# A nanobody against methylated-DNA--[protein]-cysteine S-methyltransferase

The nanobody covers a patch of helices and loops on methylated-DNA--[protein]-cysteine S-methyltransferase, where hydrophobic side chains lie among polar groups and exposed backbone. All structures and outcomes here are computed, not measured.

Target: METMIQELIKKNIPYTIDLTLPAAIELTQYFRGRRHNFTVPVDIQGTKFQLQVWNALRDIPYGQTASYKDIALRIGRPNSFRAVGQACGANPVPIIIPCHRVLTSDGRLGGFSSGIEKKIALLNLEGYLA

Starting binder: QVQLAESGGGLVQAGGSLRLSCAASGRTGRLNNMGWFRQAPGKERDFVAGIWIGDGIPYYADSVKGRFTITRDNYKNTLYLQMDSLKPEDTAVYYCKGAVHIEGSLGSEFVWGQGTLVTVSS

Computed backbone of the complex, before any changes:
Amino acid sequence: METMIQELIKKNIPYTIDLTLPAAIELTQYFRGRRHNFTVPVDIQGTKFQLQVWNALRDIPYGQTASYKDIALRIGRPNSFRAVGQACGANPVPIIIPCHRVLTSDGRLGGFSSGIEKKIALLNLEGYLA
Amino acid sequence: QVQLAESGGGLVQAGGSLRLSCAASGRTGRLNNMGWFRQAPGKERDFVAGIWIGDGIPYYADSVKGRFTITRDNYKNTLYLQMDSLKPEDTAVYYCKGAVHIEGSLGSEFVWGQGTLVTVSS
Repeated sequence: METMIQELIKKNIPYTIDLTLPAAIELTQYFRGRRHNFTVPVDIQGTKFQLQVWNALRDIPYGQTASYKDIALRIGRPNSFRAVGQACGANPVPIIIPCHRVLTSDGRLGGFSSGIEKKIALLNLEGYLA
Repeated sequence: QVQLAESGGGLVQAGGSLRLSCAASGRTGRLNNMGWFRQAPGKERDFVAGIWIGDGIPYYADSVKGRFTITRDNYKNTLYLQMDSLKPEDTAVYYCKGAVHIEGSLGSEFVWGQGTLVTVSS
């Protein structure tokens, strides 16, 4: 358990809430390539809009991507793709809420709160073309 | 909607070079990512190299770093893999793969080419 938490720290992907033991177990399974979907409940706080975005992000399948525009359409706010990007950047539990799976509509990586290299590494771990 | 066709495979001696091409046709504006995979006899298909189309950022498997170079010609919609310092271990069928954006969907579609054989003799 402590070693698993240390792996998250080494990945330098910050969480703004304390991880439960079940979440730490699932994250360890994810980094070892054995878990594609998270089942732990997340008790996160945010604006209504942020919560809509974060919930929609969870529907992007492992190893696949969607655009910021697709998320905006999914939540019924088709003109809000910039605000969707801001909500993705405010994600308090990266990986569990998979903000790394979102690209611009022209296929660019866009931003990622922990850096574009970590976004590429997560997508590569998931087998998105590597 | 998107079709991929590989070419450029063949027989080459160890230490030699080959350049593979993957021509993309159809609705190619929806491609987010393209890459090369290979399948050696009796083994699973392994990742070789990929490129993020919008950013132009390449990425490589450790086994080919420094020897292989992936590039893309946006005007021709063609992906290239320059393979230098070839080893017998590089012998495989090489496949082109594309990741396709599905407008209005939370997910991707993947397309594969038919493959091109590369044989590296010792």

Numbering is sequential along each chain, without an antibody scheme. Initially, CDR1, CDR2 and framework residues face the target's L103–L109 loop and C-terminal end, while CDR3 reaches across to its D59–R74 stretch. Each variant is built on, and compared with, the incumbent: the best design so far.

## 1. Position 54

Changing G to A at position 54 is computed to be favorable. The CDR2 glycine only grazes the target's D106–R108 loop, whereas alanine packs against R108 and hydrogen-bonds to it through the backbone. The added methyl probably improves the fit, and it is carried forward.

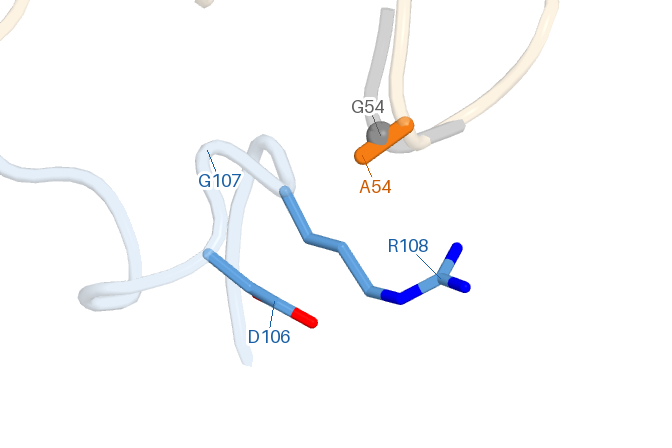
G to A at position 54, with the old side chain gray, the new one orange and target D106, G107 and R108 blue. Here and below, any dashes link polar atoms that lie close in one sampled model; some don't hold up in repeat predictions, and the text doesn't count them.

## 2. Position 33

N to G at position 33, in CDR1, scores above the incumbent and is kept. Packing against target Y128 and L129 largely disappears, but binder W52 now reaches L129 and binder Y59 hydrogen-bonds to target N124. Removing the side chain may let these neighbors settle closer.

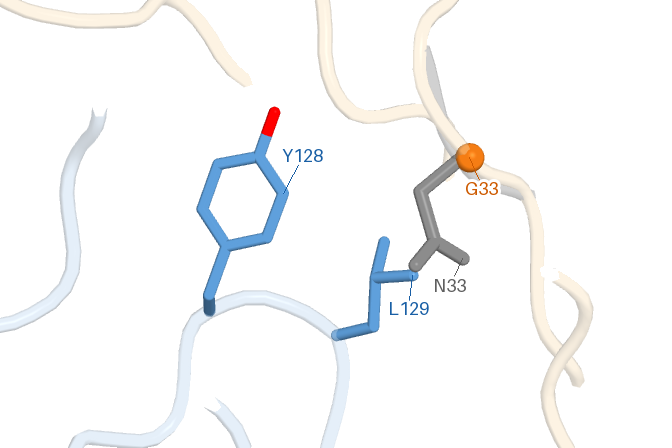
N to G at position 33, beside target Y128 and L129.

## 3. Position 108

S to N at position 108 scores level with the incumbent, which stays. Both CDR3 residues hydrogen-bond to target Q64 and the T65 backbone, though asparagine loses serine's bond to the T65 side chain. Either small polar residue seems to fit.

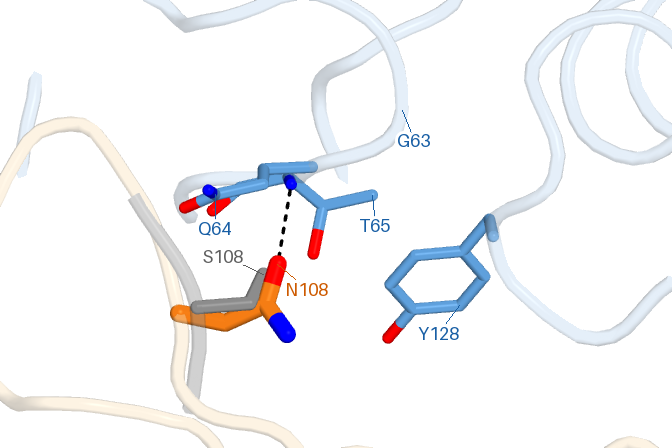
S to N at position 108, near target Q64 and T65.

## 4. Position 57

I to G at position 57 is expected to reduce affinity and is dropped. The CDR2 isoleucine rests against target I120, a hydrophobic contact that glycine cannot replace. Binder Y59 also loses its hydrogen bond to target N124 and its packing with L129, which may add to the cost.

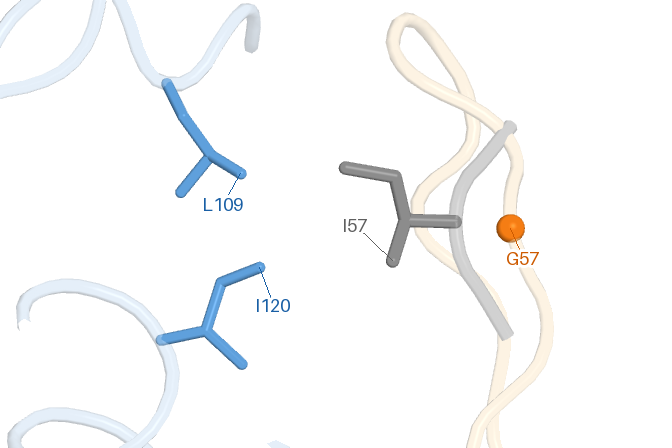
I to G at position 57, with target L109 and I120.

## 5. Position 52

W to Y at position 52 is computed to be roughly neutral, so tryptophan stays. In CDR2, tyrosine retains target L109, I120, L123, Y128 and L129 but loses L103. The smaller aromatic ring apparently covers enough of this hydrophobic patch.

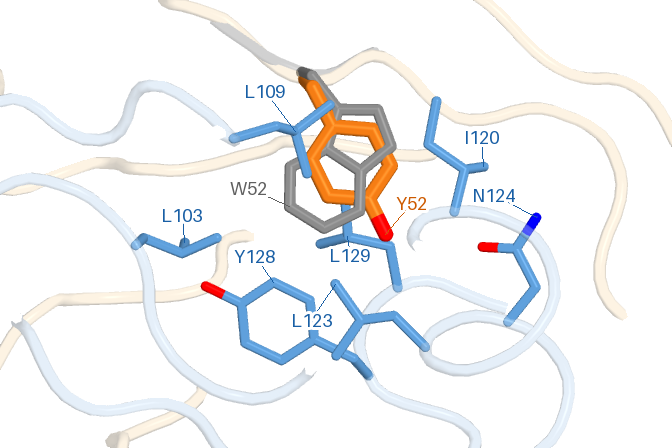
W to Y at position 52, among target L103, L109, I120, L123 and Y128.

## 6. Positions 105, 106, 107 and 110

This variant combines S to D at position 105, L to E at 106, G to E at 107 and F to L at 110. It scores far below the incumbent and is discarded. It cannot be placed reliably, so its contacts are unknown. Plausibly, the acidic CDR3 is repelled by target D70 and misses leucine's packing against target I60 and I71.

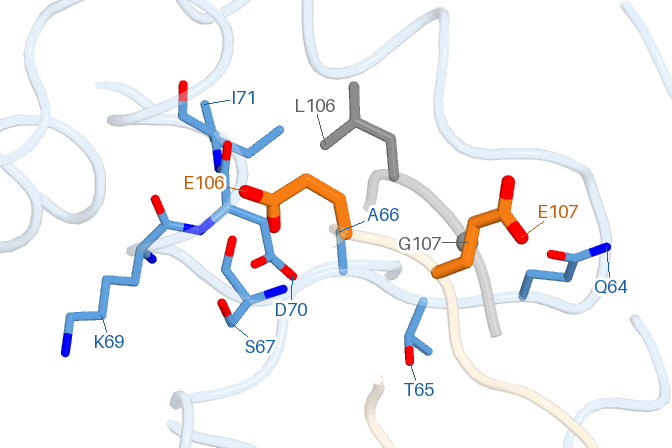
L to E at position 106 and G to E at 107, overlaid on the incumbent's pose near target T65, D70 and I71.

## 7. Positions 99, 105, 107 and 108

Together, A to K at position 99, S to I at 105, G to D at 107 and S to K at 108 are computed to be strongly unfavorable. None is kept, and no dependable binding geometry emerges. In the incumbent, binder A99 lies against target Y128 and L129, while binder G107 and S108 hydrogen-bond to target T65. Larger, charged residues may not fit there.

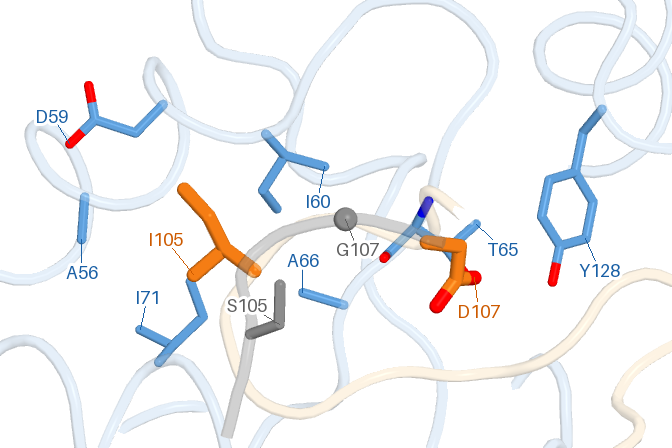
G to D at position 107 and S to I at 105, overlaid on the incumbent's pose near target I60, T65 and A66.

## 8. Position 34

M to E at position 34 leaves predicted affinity about the same and is not adopted. Both CDR1 residues merely brush target L129, which may explain the tolerance, although binder Y59 loses its hydrogen bond to target N124 and its contact with L129.

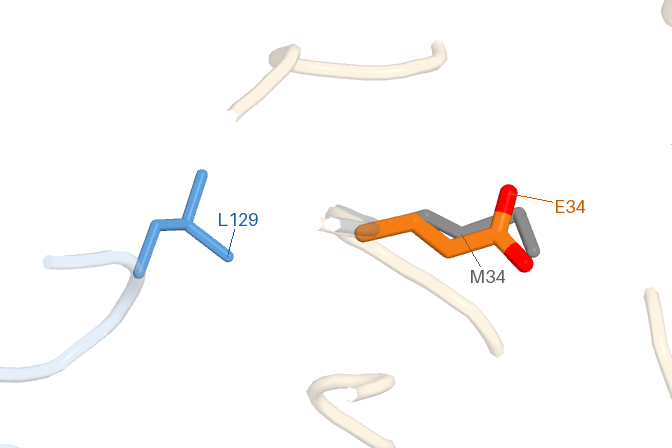
M to E at position 34, beside target L129.

## 9. Position 106

L to T at position 106 is expected to reduce affinity sharply, so leucine remains. It nestles among target I60, A66, D70, I71 and R74, whereas the shorter, more polar threonine loses D70 and I71. The backbone bond from binder G107 to target T65 also goes, suggesting that leucine anchors this part of CDR3.

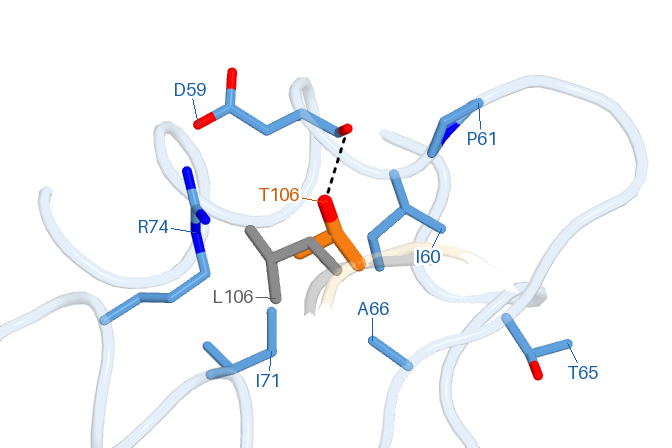
L to T at position 106, among target I60, A66, I71 and R74.

## 10. Positions 32, 57, 97 and 107

With N to K at position 32, I to V at 57, K to Q at 97 and G to F at 107, the variant scores far below the incumbent and is set aside. Its placement is uncertain. Phenylalanine might disrupt backbone pairing with target T65, and glutamine might lose lysine's bonds to the target's G127–Y128 backbone, but neither change is isolated.

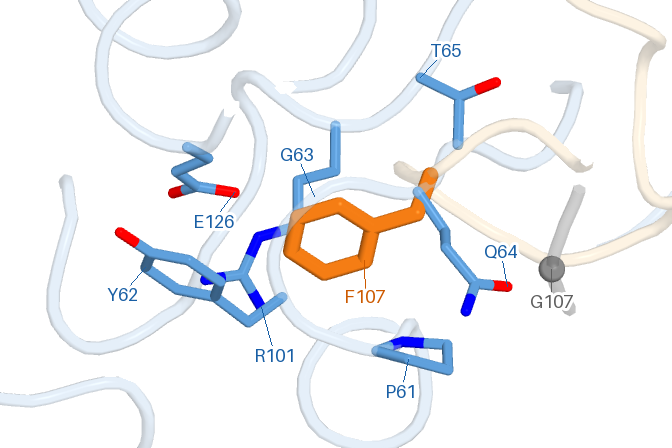
G to F at position 107, overlaid on the incumbent's pose near target P61, Q64 and T65.

## 11. Positions 54, 105, 108 and 110

A to G at position 54, S to G at 105, S to N at 108 and F to H at 110 are jointly computed to be very unfavorable, and the incumbent stands. Histidine trades phenylalanine's packing against target Y128 for a bond to its backbone, while binder N32 and K97 lose their hydrogen bonds in that region. Since the change at 108 is neutral alone, this rearrangement and the lost methyl at 54 are likelier causes.

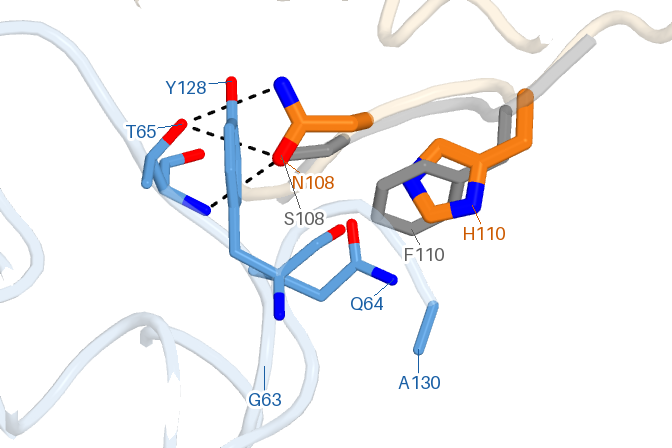
S to N at position 108 and F to H at 110, with target Q64, T65 and Y128.

## 12. Positions 52, 59, 105 and 108

Combining W to Y at position 52, Y to T at 59, S to K at 105 and S to N at 108 is expected to enhance affinity, and all are carried forward. Binder Y52 takes over hydrogen bonding to target N124 from position 59, where threonine makes little contact. Binder N108 adds backbone pairing with target T65, while binder K105 stays peripheral. The changes at 52 and 108 are each neutral alone, so the gain may come from the others or from the combination.

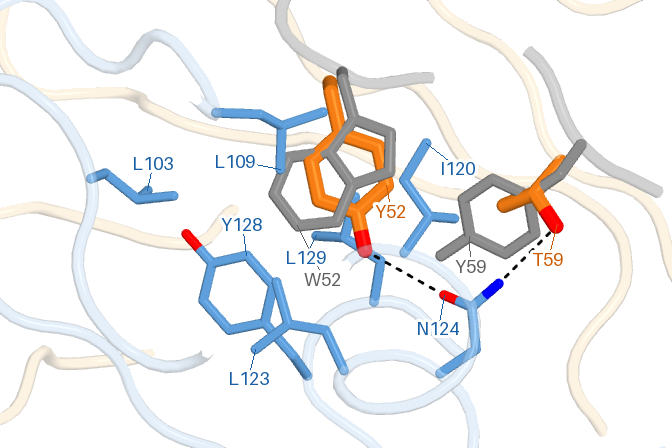
W to Y at position 52 and Y to T at 59, with target L109, N124 and L129.

## 13. Positions 52, 54, 59 and 105

Y to W at position 52, A to G at 54, T to Y at 59 and K to G at 105 together score below the incumbent and are dropped. Position 52 loses its hydrogen bond to target N124, and position 54 swaps packing against target G107 and R108 for a backbone bond to R108. Binder N108 also loses its backbone pairing with target T65. Any of these may contribute.

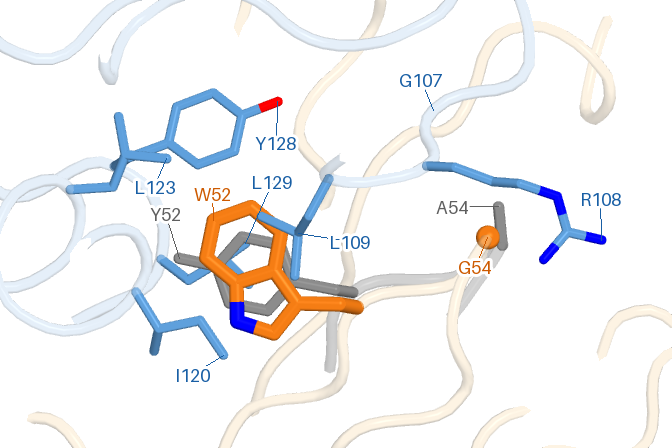
Y to W at position 52 and A to G at 54, near target R108, L109 and Y128.

## 14. Position 55

D to Q at position 55 scores about even with the incumbent, so aspartate stays. Both CDR2 residues lie against target R108 and L109 and hydrogen-bond to the L109 backbone. The negative charge seems dispensable despite the nearby arginine.

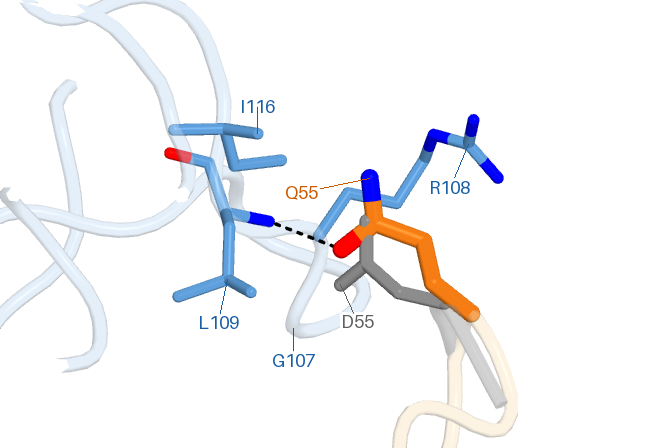
D to Q at position 55, beside target R108 and L109.

## 15. Positions 52, 99, 104 and 106

Y to I at position 52, A to D at 99, G to R at 104 and L to D at 106 are together expected to reduce affinity greatly, and none is retained. The modelled complex is too uncertain to supply contacts. Likely liabilities include losing the ring beside target L123 and placing a charge where leucine meets target I71.

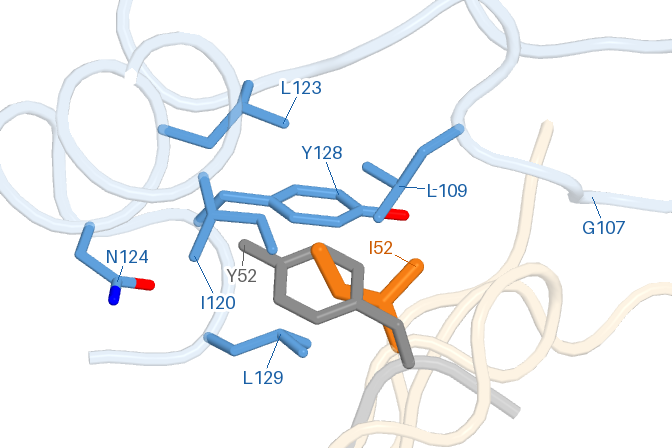
Y to I at position 52, overlaid on the incumbent's pose near target L109, L123 and Y128.

## 16. Positions 33, 52, 97 and 104

The variant with G to F at position 33, Y to L at 52, K to E at 97 and G to V at 104 scores far below the incumbent and is rejected. No trustworthy pose is found. Phenylalanine may crowd target Y128 and L129, and glutamate cannot replace lysine as a donor to the target's backbone carbonyls.

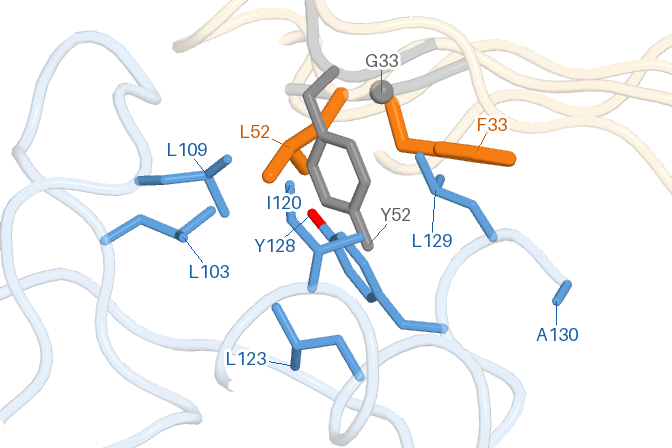
Y to L at position 52 and G to F at 33, overlaid on the incumbent's pose near target L123, Y128 and L129.

## What the predictions favor

Variant 12 is the overall best, scoring far above the start with a confidently predicted interface. Its new residues are G33, Y52, A54, T59, K105 and N108.

Final binder: QVQLAESGGGLVQAGGSLRLSCAASGRTGRLNGMGWFRQAPGKERDFVAGIYIADGIPTYADSVKGRFTITRDNYKNTLYLQMDSLKPEDTAVYYCKGAVHIEGKLGNEFVWGQGTLVTVSS

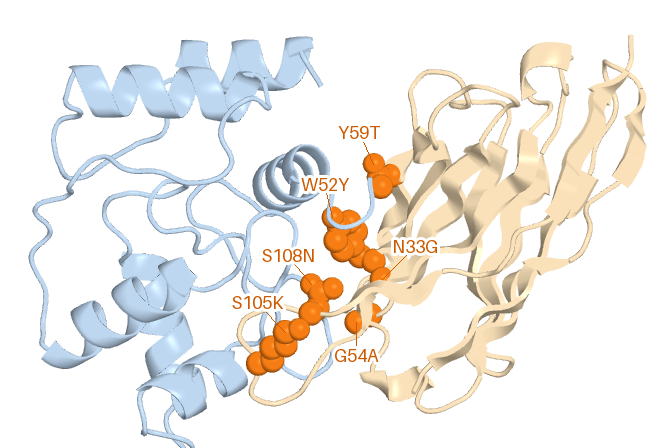
The final complex, with the target pale blue, the binder pale orange and side chains that differ from the start as orange spheres.

The predictions favor hydrophobic anchors: leucine at binder position 106 against target I71, an aromatic ring at 52 on the patch around target L123, and isoleucine at 57 against target I120. Small residues suit positions 33 (glycine) and 54 (alanine), while 55 and 108 accept alternative hydrogen-bonding side chains.

The best model also retains binder F37, F47, A99 and F110 against the target's Y128–A130 tail, with binder K97 and G107 bonding to target backbone, though none is tested alone. The clearest things to avoid are a short polar residue at 106 and loss of the side chain at 57. Combined changes also suggest avoiding bulk or charge at 99, 104 and 107.